# Shaping a nanobody against a tick protein-tyrosine-phosphatase

The target is a protein-tyrosine-phosphatase from Ixodoidea: MDSSDEEVSGDYLKPATPLKIDWLDLSMFGYPDSVGLSGLPGCKFKDSWRDTAHDLEYLKLEDVSDVFVLCTRGELTLYRVPSLLTEYESHGITVHHHPFQDGTAPGIEQVLNILKEIGKVIEQGKRALVHCFGGLGRTGVVAACLLLNLDDGVTPEYVVRKVQELRGTRAIQTVKQYNFIHDFRSLRDMYLGDSDSKLATE

The starting nanobody, numbered sequentially rather than by an antibody scheme: EVQLVESGGGLVQPGGSLRLSCAASDYWFFFRRTGWYRQAPGKGREFVAAITRLGETNYADSVKGRFTISRDNSKNTVYLQMNSLRAEDTAVYYCAASLRLGRDYNYWGQGTQVTVSS

The predicted pose of the binder on its target:
């Protein structure tokens, strides 16, 4: 009975549940409900068989204009949504594809580019979605870095707790991810300081 | 490469108005503070106004009530509205931006001339 490809889940006949989106509380910065976090829309893996078109229509209903995809193309194929990026565009949703490996943290330049692009979206009063496969780990790292960038008065430990309260205790998953969040501000300040080298003026 | 580009300077009569603009080519989402400084001939550079990411403003005493700083996130631009201009406001006006909460400014524009003359 194991390994049967003909396994039929009762879930394929149920009314579709909306994609679970958790919205970061950015209202104190002027961006109320502007950045949402989720798992992979349309994901088809074992007992979870989502309808891609339904999930994308739900994103449109939620006024999501831009999506930040942290999954690799290999993951999109593995989870049976190989055309997801083009399907986003066909639904009028702008795609920002910034893949990095599951269980890892991005490089400082990569995360700053992600944050800069998110910034351009939410500064226009638009809504962005950030997702990986589970909406945990990689998505949690990006969310934590966004909060650390916006609010100089909070600690890395505080933002990890806030992301965990929102997405669950596994929202940050690996030592590499925790360490990157803790080091983010130092890495950001060094990277941006180096780009504007004082040496050019001396 | 980040550039701050000022515009809107010019010649104006006393009591007149000008609006300066400073557009940032990059890094706008990371700026903690942006502001304006000015330098009159033969004098040092002096603070005029600053605005933080959260909209908190600061003004030099000499310009309070006459100048207003503002920002527009959709254009990556900070503005200085200068009203009731006086001869002593004549200076080159420089835009500045900081990546940190301190008073150290990381980026400076090339400056725009404001001349108040009857």
């Amino acid at each position: 009975m194991d390994s049967s490809d003909e396994e039929v889940s009762g879930d394929y006949l149920k009314p579709a549940t909306p994609l679970k989106i958790d919205w970061l509380d950015l209202s104190m910065f002027g961006y109320p409900d502007s950045v949402g976090l989720s798992g992979l829309p349309g994901c088809k893996f074992k007992d979870s068989w989502r309808d891609t078109a339904h999930d994308l229509e739900y994103l449109k209903l939620e006024d999501v204009s831009d999506v930040f995809v942290l999954c690799t193309r290999g993951e999109l194929t593995l989870y049976r949504v190989p055309s997801l990026l083009t399907e986003y565009e066909s639904h009028g949703i702008t795609v920002h594809h910034h893949p990095f490996q599951d269980g890892t943290a991005p490089g400082i330049e990569q995360v700053l580019n992600i944050l800069k692009e998110i910034g351009k979206v939410i500064e226009q009063g638009k809504r962005a979605l950030v997702h990986c496969f589970g909406g945990l780990g990689r998505t949690g790292v990006v969310a934590a870095c966004l909060l650390l960038n916006l609010d100089d008065g909070v600690t890395p430990e505080y933002v990890v707790r806030k992301v965990q309260e929102l997405r669950g205790t596994r929202a940050i998953q690996t030592v590499k991810q925790y360490n990157f969040i803790h080091d983010f501000r130092s890495l950001r300040d060094m990277y941006l300081g180096d780009s504007d080298s004082k040496l050019a003026t001396e | 490469e980040v550039q701050l580009v000022e515009s809107g300077g010019g010649l104006v009569q006393p009591g007149g108005s000008l609006r300066l603009s400073c557009a940032a080519s990059d890094y706008w989402f990371f700026f903690r503070r942006t502001g304006w400084y000015r330098q009159a001939p033969g004098k040092g550079r002096e603070f005029v106004a600053a605005i933080t990411r959260l909209g908190e403003t600061n003004y030099a005493d000499s310009v309070k009530g006459r100048f207003t700083i503002s920002r527009d996130n959709s254009k990556n631009t900070v503005y200085l509205q200068m009203n009731s201009l006086r001869a002593e406001d004549t200076a080159v006006y420089y835009c500045a931006a900081s990546l940190r909460l301190g008073r150290d400014y990381n980026y400076w524009g090339q400056g725009t001339q404001v001349t108040v003359s009857s």

All structures and binding changes described here are computed by a model, not measured.

## The ends of CDR3 and CDR1

Problem: Binder Y107, in CDR3, rests against target D196. How does Y107F change affinity for the target?

Solution: It probably raises it, the model predicts, and this variant becomes the current lead. F107 lies against target L192 instead, while binder L99 gains contact with target D189 and binder L101 forms a backbone hydrogen bond to target D152. Without its hydroxyl, the ring may settle more easily beside a leucine.

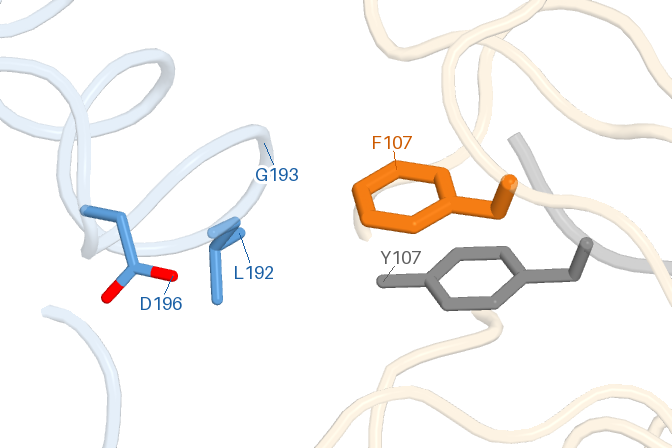
Y107F, with the old side chain in gray, the new one in orange and target L192, G193 and D196 in blue. In every panel, a dashed line is a polar contact in that particular model; a bond that most other predictions lack is treated as absent in the text.

Problem: Binder D26, in CDR1, only grazes target K116. Does D26E reduce the binder's affinity?

Solution: No, predicted affinity seems steady, and the lead keeps D26. The longer glutamate forms a salt bridge with target K116, but binder N73 and L99 lose their contacts with target E123 and D189, respectively. Gain and loss may cancel.

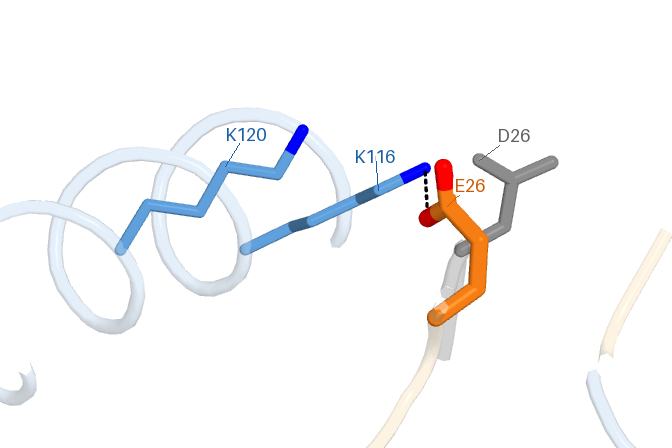
D26E beside target K116 and K120.

## Binder F30, L99 and their surroundings

Problem: Binder F30, in CDR1, nestles among target L112, L115, K116, N149 and L192. Can I order F30D without worrying about losing binding?

Solution: No, predicted binding drops sharply. The model cannot place this variant reliably, so there are no new contacts to read. Aspartate probably pays heavily for giving up water among leucines, and it covers far less surface than the ring.

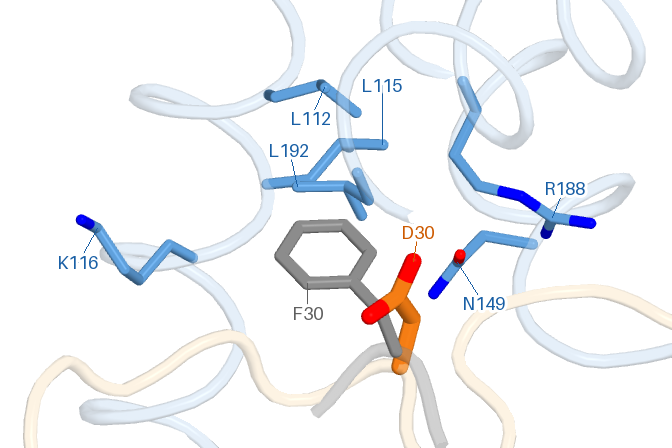
F30D overlaid on the lead's pose, among target L112, L115, K116, N149 and L192.

Problem: Binder L99, in CDR3, leans on target D189 and L192. How does L99K change affinity?

Solution: It probably lowers it greatly, as modelled, and no trustworthy binding arrangement emerges. Lysine might look like a partner for target D189, but the leucine's nonpolar fit against target L192 seems to matter more.

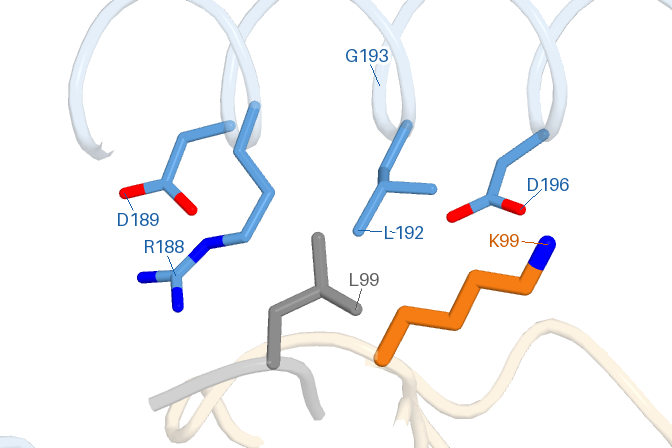
L99K near target R188, D189 and L192.

Problem: Glutamine is polar but uncharged. Does F30Q, replacing the binder ring that meets target L112, L115, K116, N149 and L192, reduce affinity?

Solution: Yes, computed affinity seems to fall steeply, and the binder's placement becomes uncertain. Charge alone therefore seems not to explain the aspartate result, since a neutral polar side chain also suits this leucine-rich patch poorly.

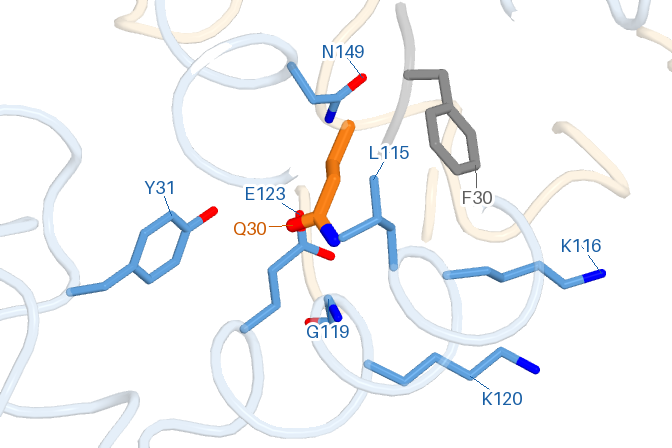
F30Q overlaid on the lead's pose, near target L115, K116 and N149.

Problem: Arginine offers a broad, positively charged tip where binder L99 touches target D189 and L192. Can I order L99R without risking binding?

Solution: No, binding is expected to drop a long way, with no dependable model of the complex. As with lysine, a possible salt bridge apparently cannot repay the loss of a compact hydrophobic side chain.

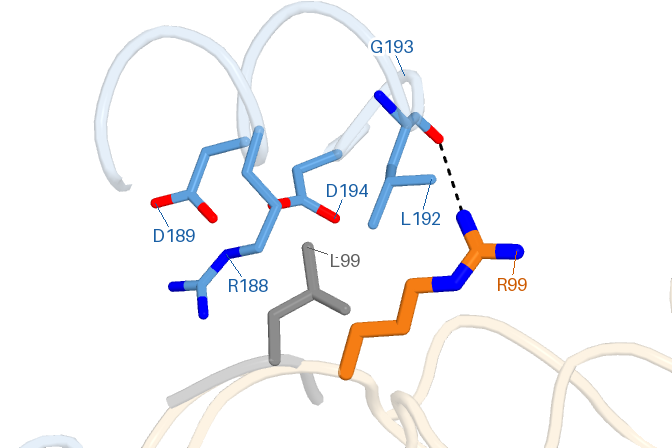
L99R near target R188, D189, L192 and D194.

Problem: Binder D26 brushes target K116, and binder L99 sits against target D189 and L192. How do D26F and L99I together change affinity?

Solution: They probably lower it, according to the prediction, so neither is kept. F26 reaches target L112 and L192, while I99 retains the leucine's partners and adds target D194. However, binder Y27 moves from target L192 to K116 and K120, binder F30 also loses target L192, and binder F29 loses target I122. The new ring may displace its CDR1 neighbors, though the effects of the two swaps cannot be separated.

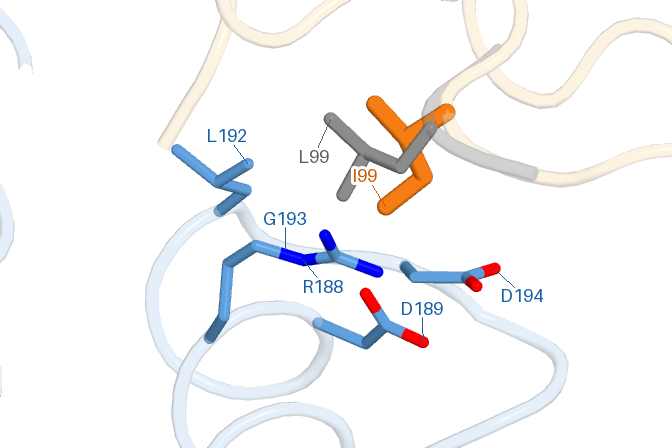
L99I with target D189, L192 and D194.

Problem: Isoleucine would keep binder position 30 hydrophobic amid target L112, L115, K116, N149 and L192. Does F30I reduce affinity?

Solution: Yes, predicted affinity seems to decrease greatly, and the model settles on no convincing placement. Being hydrophobic appears insufficient here. A shorter, branched side chain probably cannot span the surface that a flat phenyl ring covers.

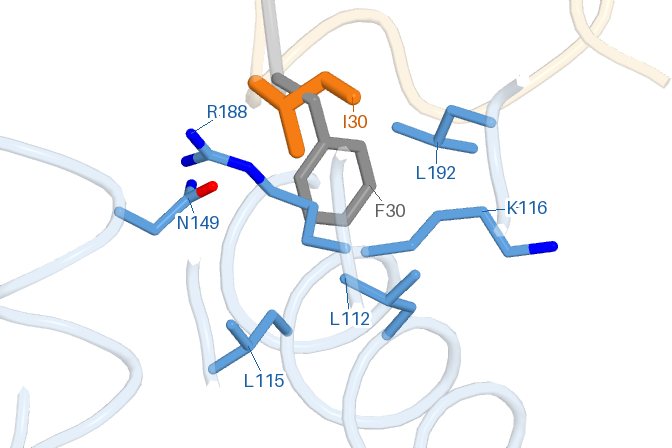
F30I among target L112, L115, K116, N149 and L192.

Problem: The lead still has D26 skimming target K116, and L99 against target D189 and L192. Can I order D26V with L99N and expect to keep binding?

Solution: No, modelled binding falls heavily, leaving no reliable contacts to inspect. Trouble from a polar asparagine would fit the other results at binder position 99, but the valine may contribute too.

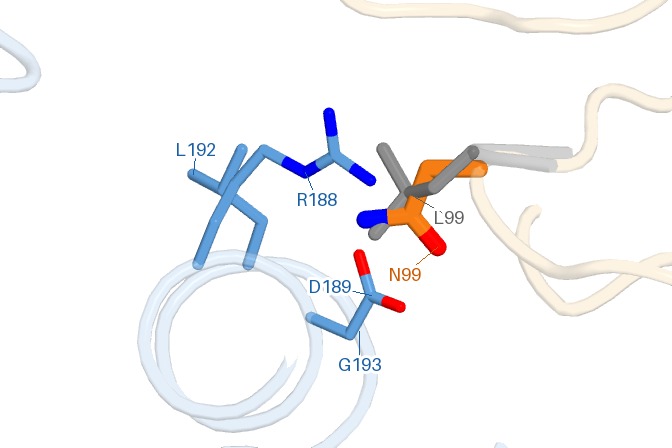
L99N overlaid on the lead's pose, beside target D189 and L192.

## Around the rim of the interface

Problem: Binder W28, in CDR1, lightly touches target E123, while binder Y105, in CDR3, has no lasting target contact. How do W28F and Y105F together change affinity?

Solution: They probably raise it, by the model's estimate, and both join Y107F in the current lead. Neither phenylalanine touches the target consistently. The contacts do not explain the gain, and neither swap can be credited alone.

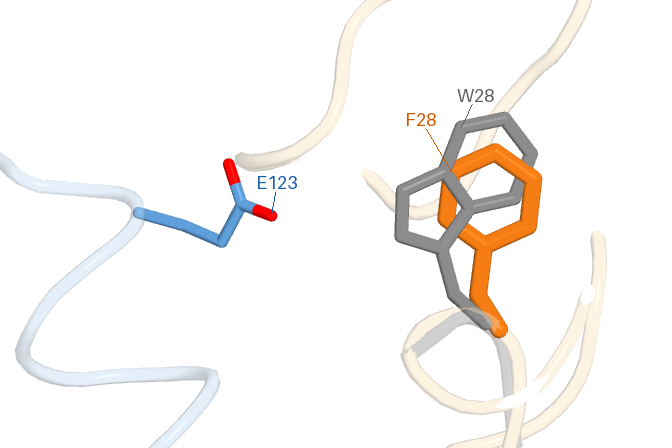
W28F near target E123.

Problem: Binder R32, in CDR1, hydrogen-bonds to the backbone of target N149 and lies against target D152. Does R32A reduce affinity?

Solution: Yes, computed affinity seems to decrease sharply, and the lead is unchanged. The variant cannot be positioned with confidence. Alanine has neither arginine's reach nor its hydrogen-bond donors, and presumably nothing here makes up for them.

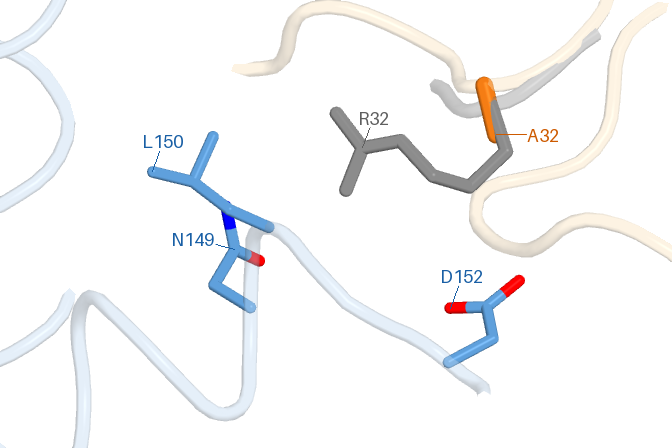
R32A overlaid on the lead's pose, with target N149, L150 and D152.

Problem: In this lead, binder L99 contacts target D189, L192 and D194, and binder F107 contacts target L192, G193 and D194. Can I order L99T with F107Y without worrying about binding?

Solution: No, predicted binding drops greatly. The binder shifts, T99 retains only target L192, and Y107 scarcely reaches that residue. Binder V2, D26 and N73 lose contacts too. Both swaps put hydroxyls beside a leucine and one undoes an earlier gain, so both may share the blame.

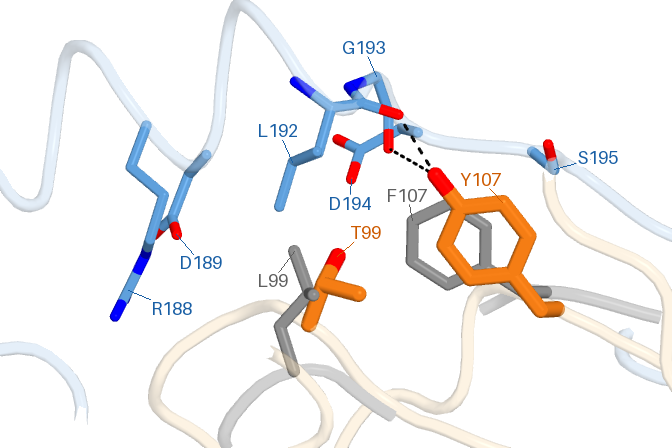
L99T and F107Y with target D189, L192, G193 and D194.

Problem: Binder R32 engages target N149 and D152, whereas binder T52, in CDR2, makes no persistent target contact. How do R32A and T52D together change affinity?

Solution: They probably raise it, the model predicts, and both are carried into the current lead. Neither new residue holds on to the target. Instead, binder R53 hydrogen-bonds to the backbone of target N149 and touches target F29, while the backbone of the binder's own F29 also bonds to target N149.

Since R32A alone fares so badly in the same background, T52D makes the difference. The aspartate may orient neighboring R53 to take over the missing arginine's role. Whether T52D helps by itself is untested.

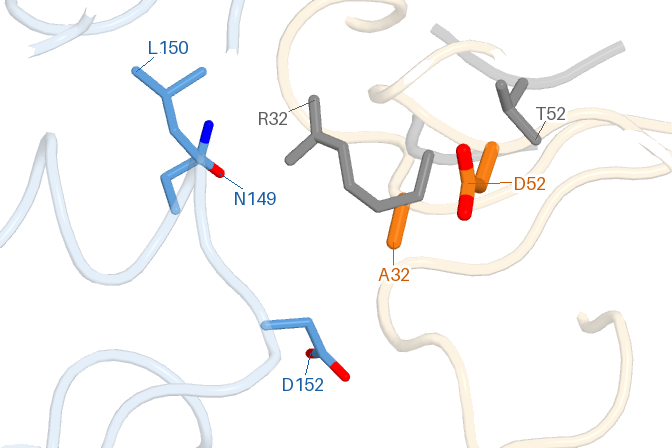
R32A and T52D with target N149, L150 and D152.

## CDR3 along the target helix

Problem: Binder R100 lies against target R185 and forms a salt bridge with target D189, but it also sits near the like charge of target R188. Does R100E reduce affinity?

Solution: Yes, modelled affinity seems to plunge, and no credible complex emerges. Two target arginines might seem to invite an acid, yet the swap probably turns a useful attraction to target D189 into repulsion.

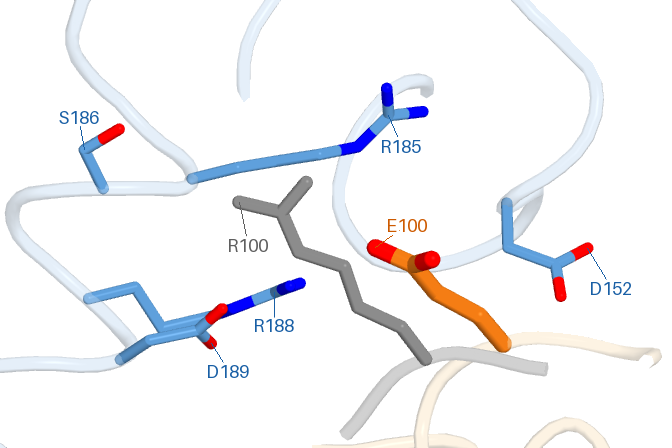
R100E near target R185, R188 and D189.

Problem: Binder L99 now covers target D189 and L192. Can I order the smaller, still nonpolar L99A without losing binding?

Solution: No, binding is predicted to drop severely, and the binder's position is left unresolved. Alanine adds neither charge nor a polar group, which suggests that leucine's bulk and shape matter along with its hydrophobicity.

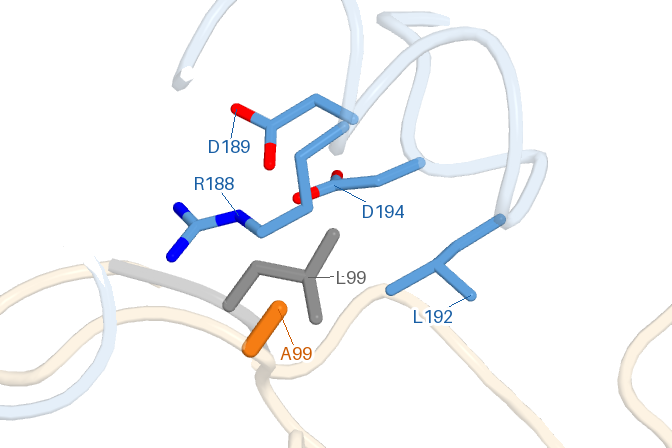
L99A beside target D189 and L192.

## Hydrophobic contacts across the loops

Problem: Binder Y27, in CDR1, rests on target L192. How does Y27I change affinity?

Solution: It probably leaves predicted affinity unchanged, so the lead keeps Y27. I27 still meets target L192, suggesting that this contact needs no aromatic ring. Binder D26 gains a salt bridge with target K116, perhaps offsetting the contacts that binder V2 and F107 lose with target L192 and G193, respectively.

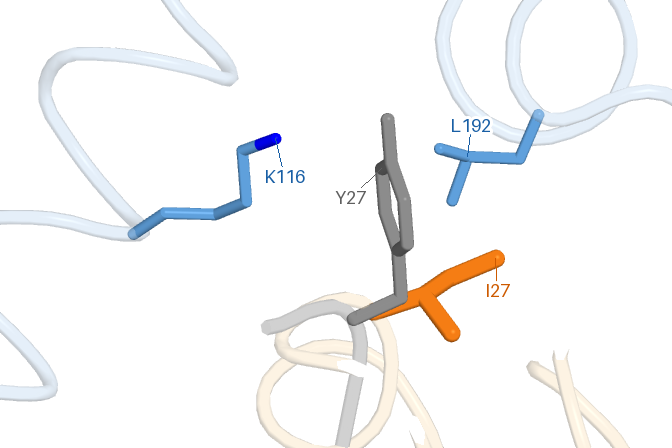
Y27I with target K116 and L192.

Problem: Tryptophan offers a larger aromatic surface where binder F30 meets target L112, L115, K116, N149 and L192. Does F30W reduce affinity?

Solution: Yes, computed affinity seems to decrease greatly, although W30 touches the same residues. Binder Y27 loses target L192, and the salt bridge from binder D26 moves from target K120 to K116. The larger ring may crowd the loop, so keeping the same neighbors need not mean keeping the same fit.

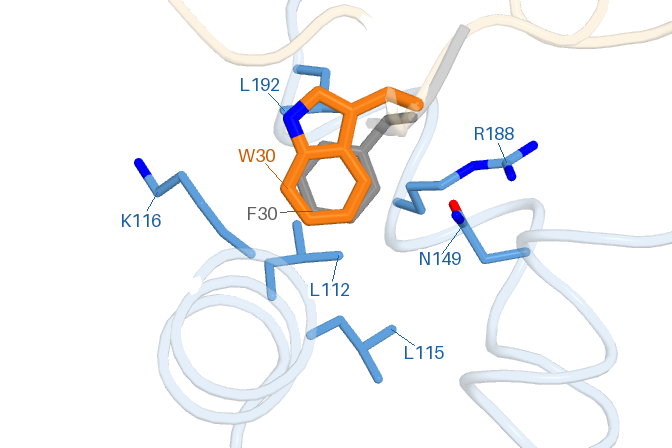
F30W among target L112, L115, K116, N149 and L192.

Problem: Binder L54, in CDR2, touches target M28 and F29, while binder F107 lies on target L192 and G193. Can I order L54V with F107W without worrying about losing binding?

Solution: No, predicted binding likely drops, and neither swap is kept. V54 loses target M28, W107 loses target G193, and binder V2 parts from target L192. Valine may be too short and tryptophan too bulky, but neither is tested alone.

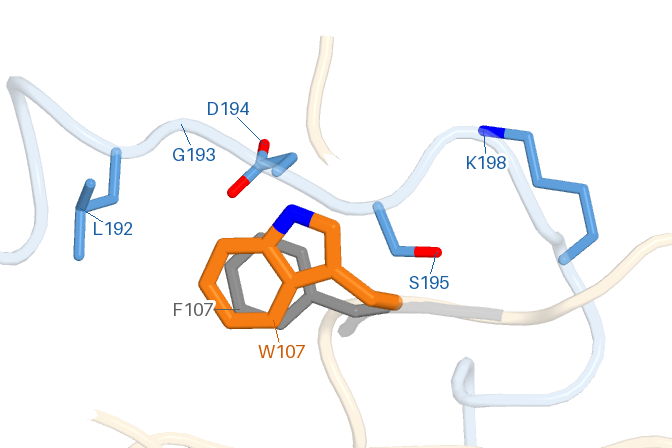
F107W near target L192, G193 and D194.

## The whole interface

The best design overall carries W28F, R32A, T52D, Y105F and Y107F. Its interface is modelled with confidence, and it is predicted to bind far better than the starting nanobody.

Its sequence is: EVQLVESGGGLVQPGGSLRLSCAASDYFFFFARTGWYRQAPGKGREFVAAIDRLGETNYADSVKGRFTISRDNSKNTVYLQMNSLRAEDTAVYYCAASLRLGRDFNFWGQGTQVTVSS

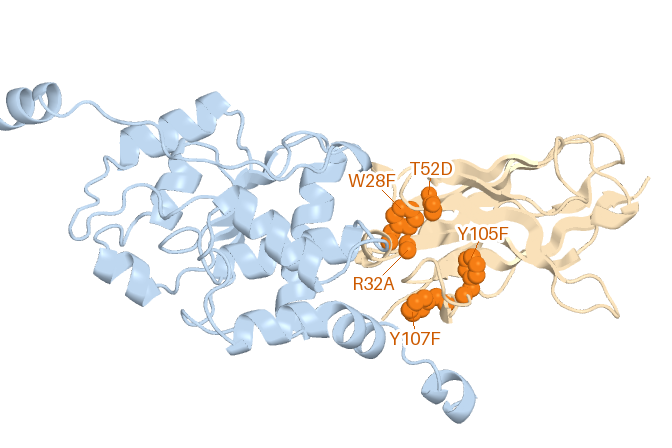
The final complex, with the target in pale blue, the binder in pale orange and the side chains that differ from the start as orange spheres.

The predictions favor a hydrophobic center built on CDR1. Binder F30 fits among target L112, L115 and L192, where phenylalanine far outperforms the acidic, polar, branched and larger aromatic alternatives tried. Binder F29, which is never varied, covers target L115, G119, I122, L146 and L150.

In CDR3, they favor leucine at 99 and phenylalanine at 107, both against target L192, with arginine at 100 paired to target D189. They also appear to favor a hydrogen-bond donor for the backbone of target N149, supplied by binder R32 or, when R32A comes with T52D, by binder R53. Phenylalanines at binder positions 28 and 105 are favored as a pair, for reasons the contacts leave open, while D26E and Y27I are each tolerated.

To preserve predicted binding, avoid replacing binder F30, shrinking L99 or making it charged or polar, reversing the charge of R100, or removing R32 without compensation.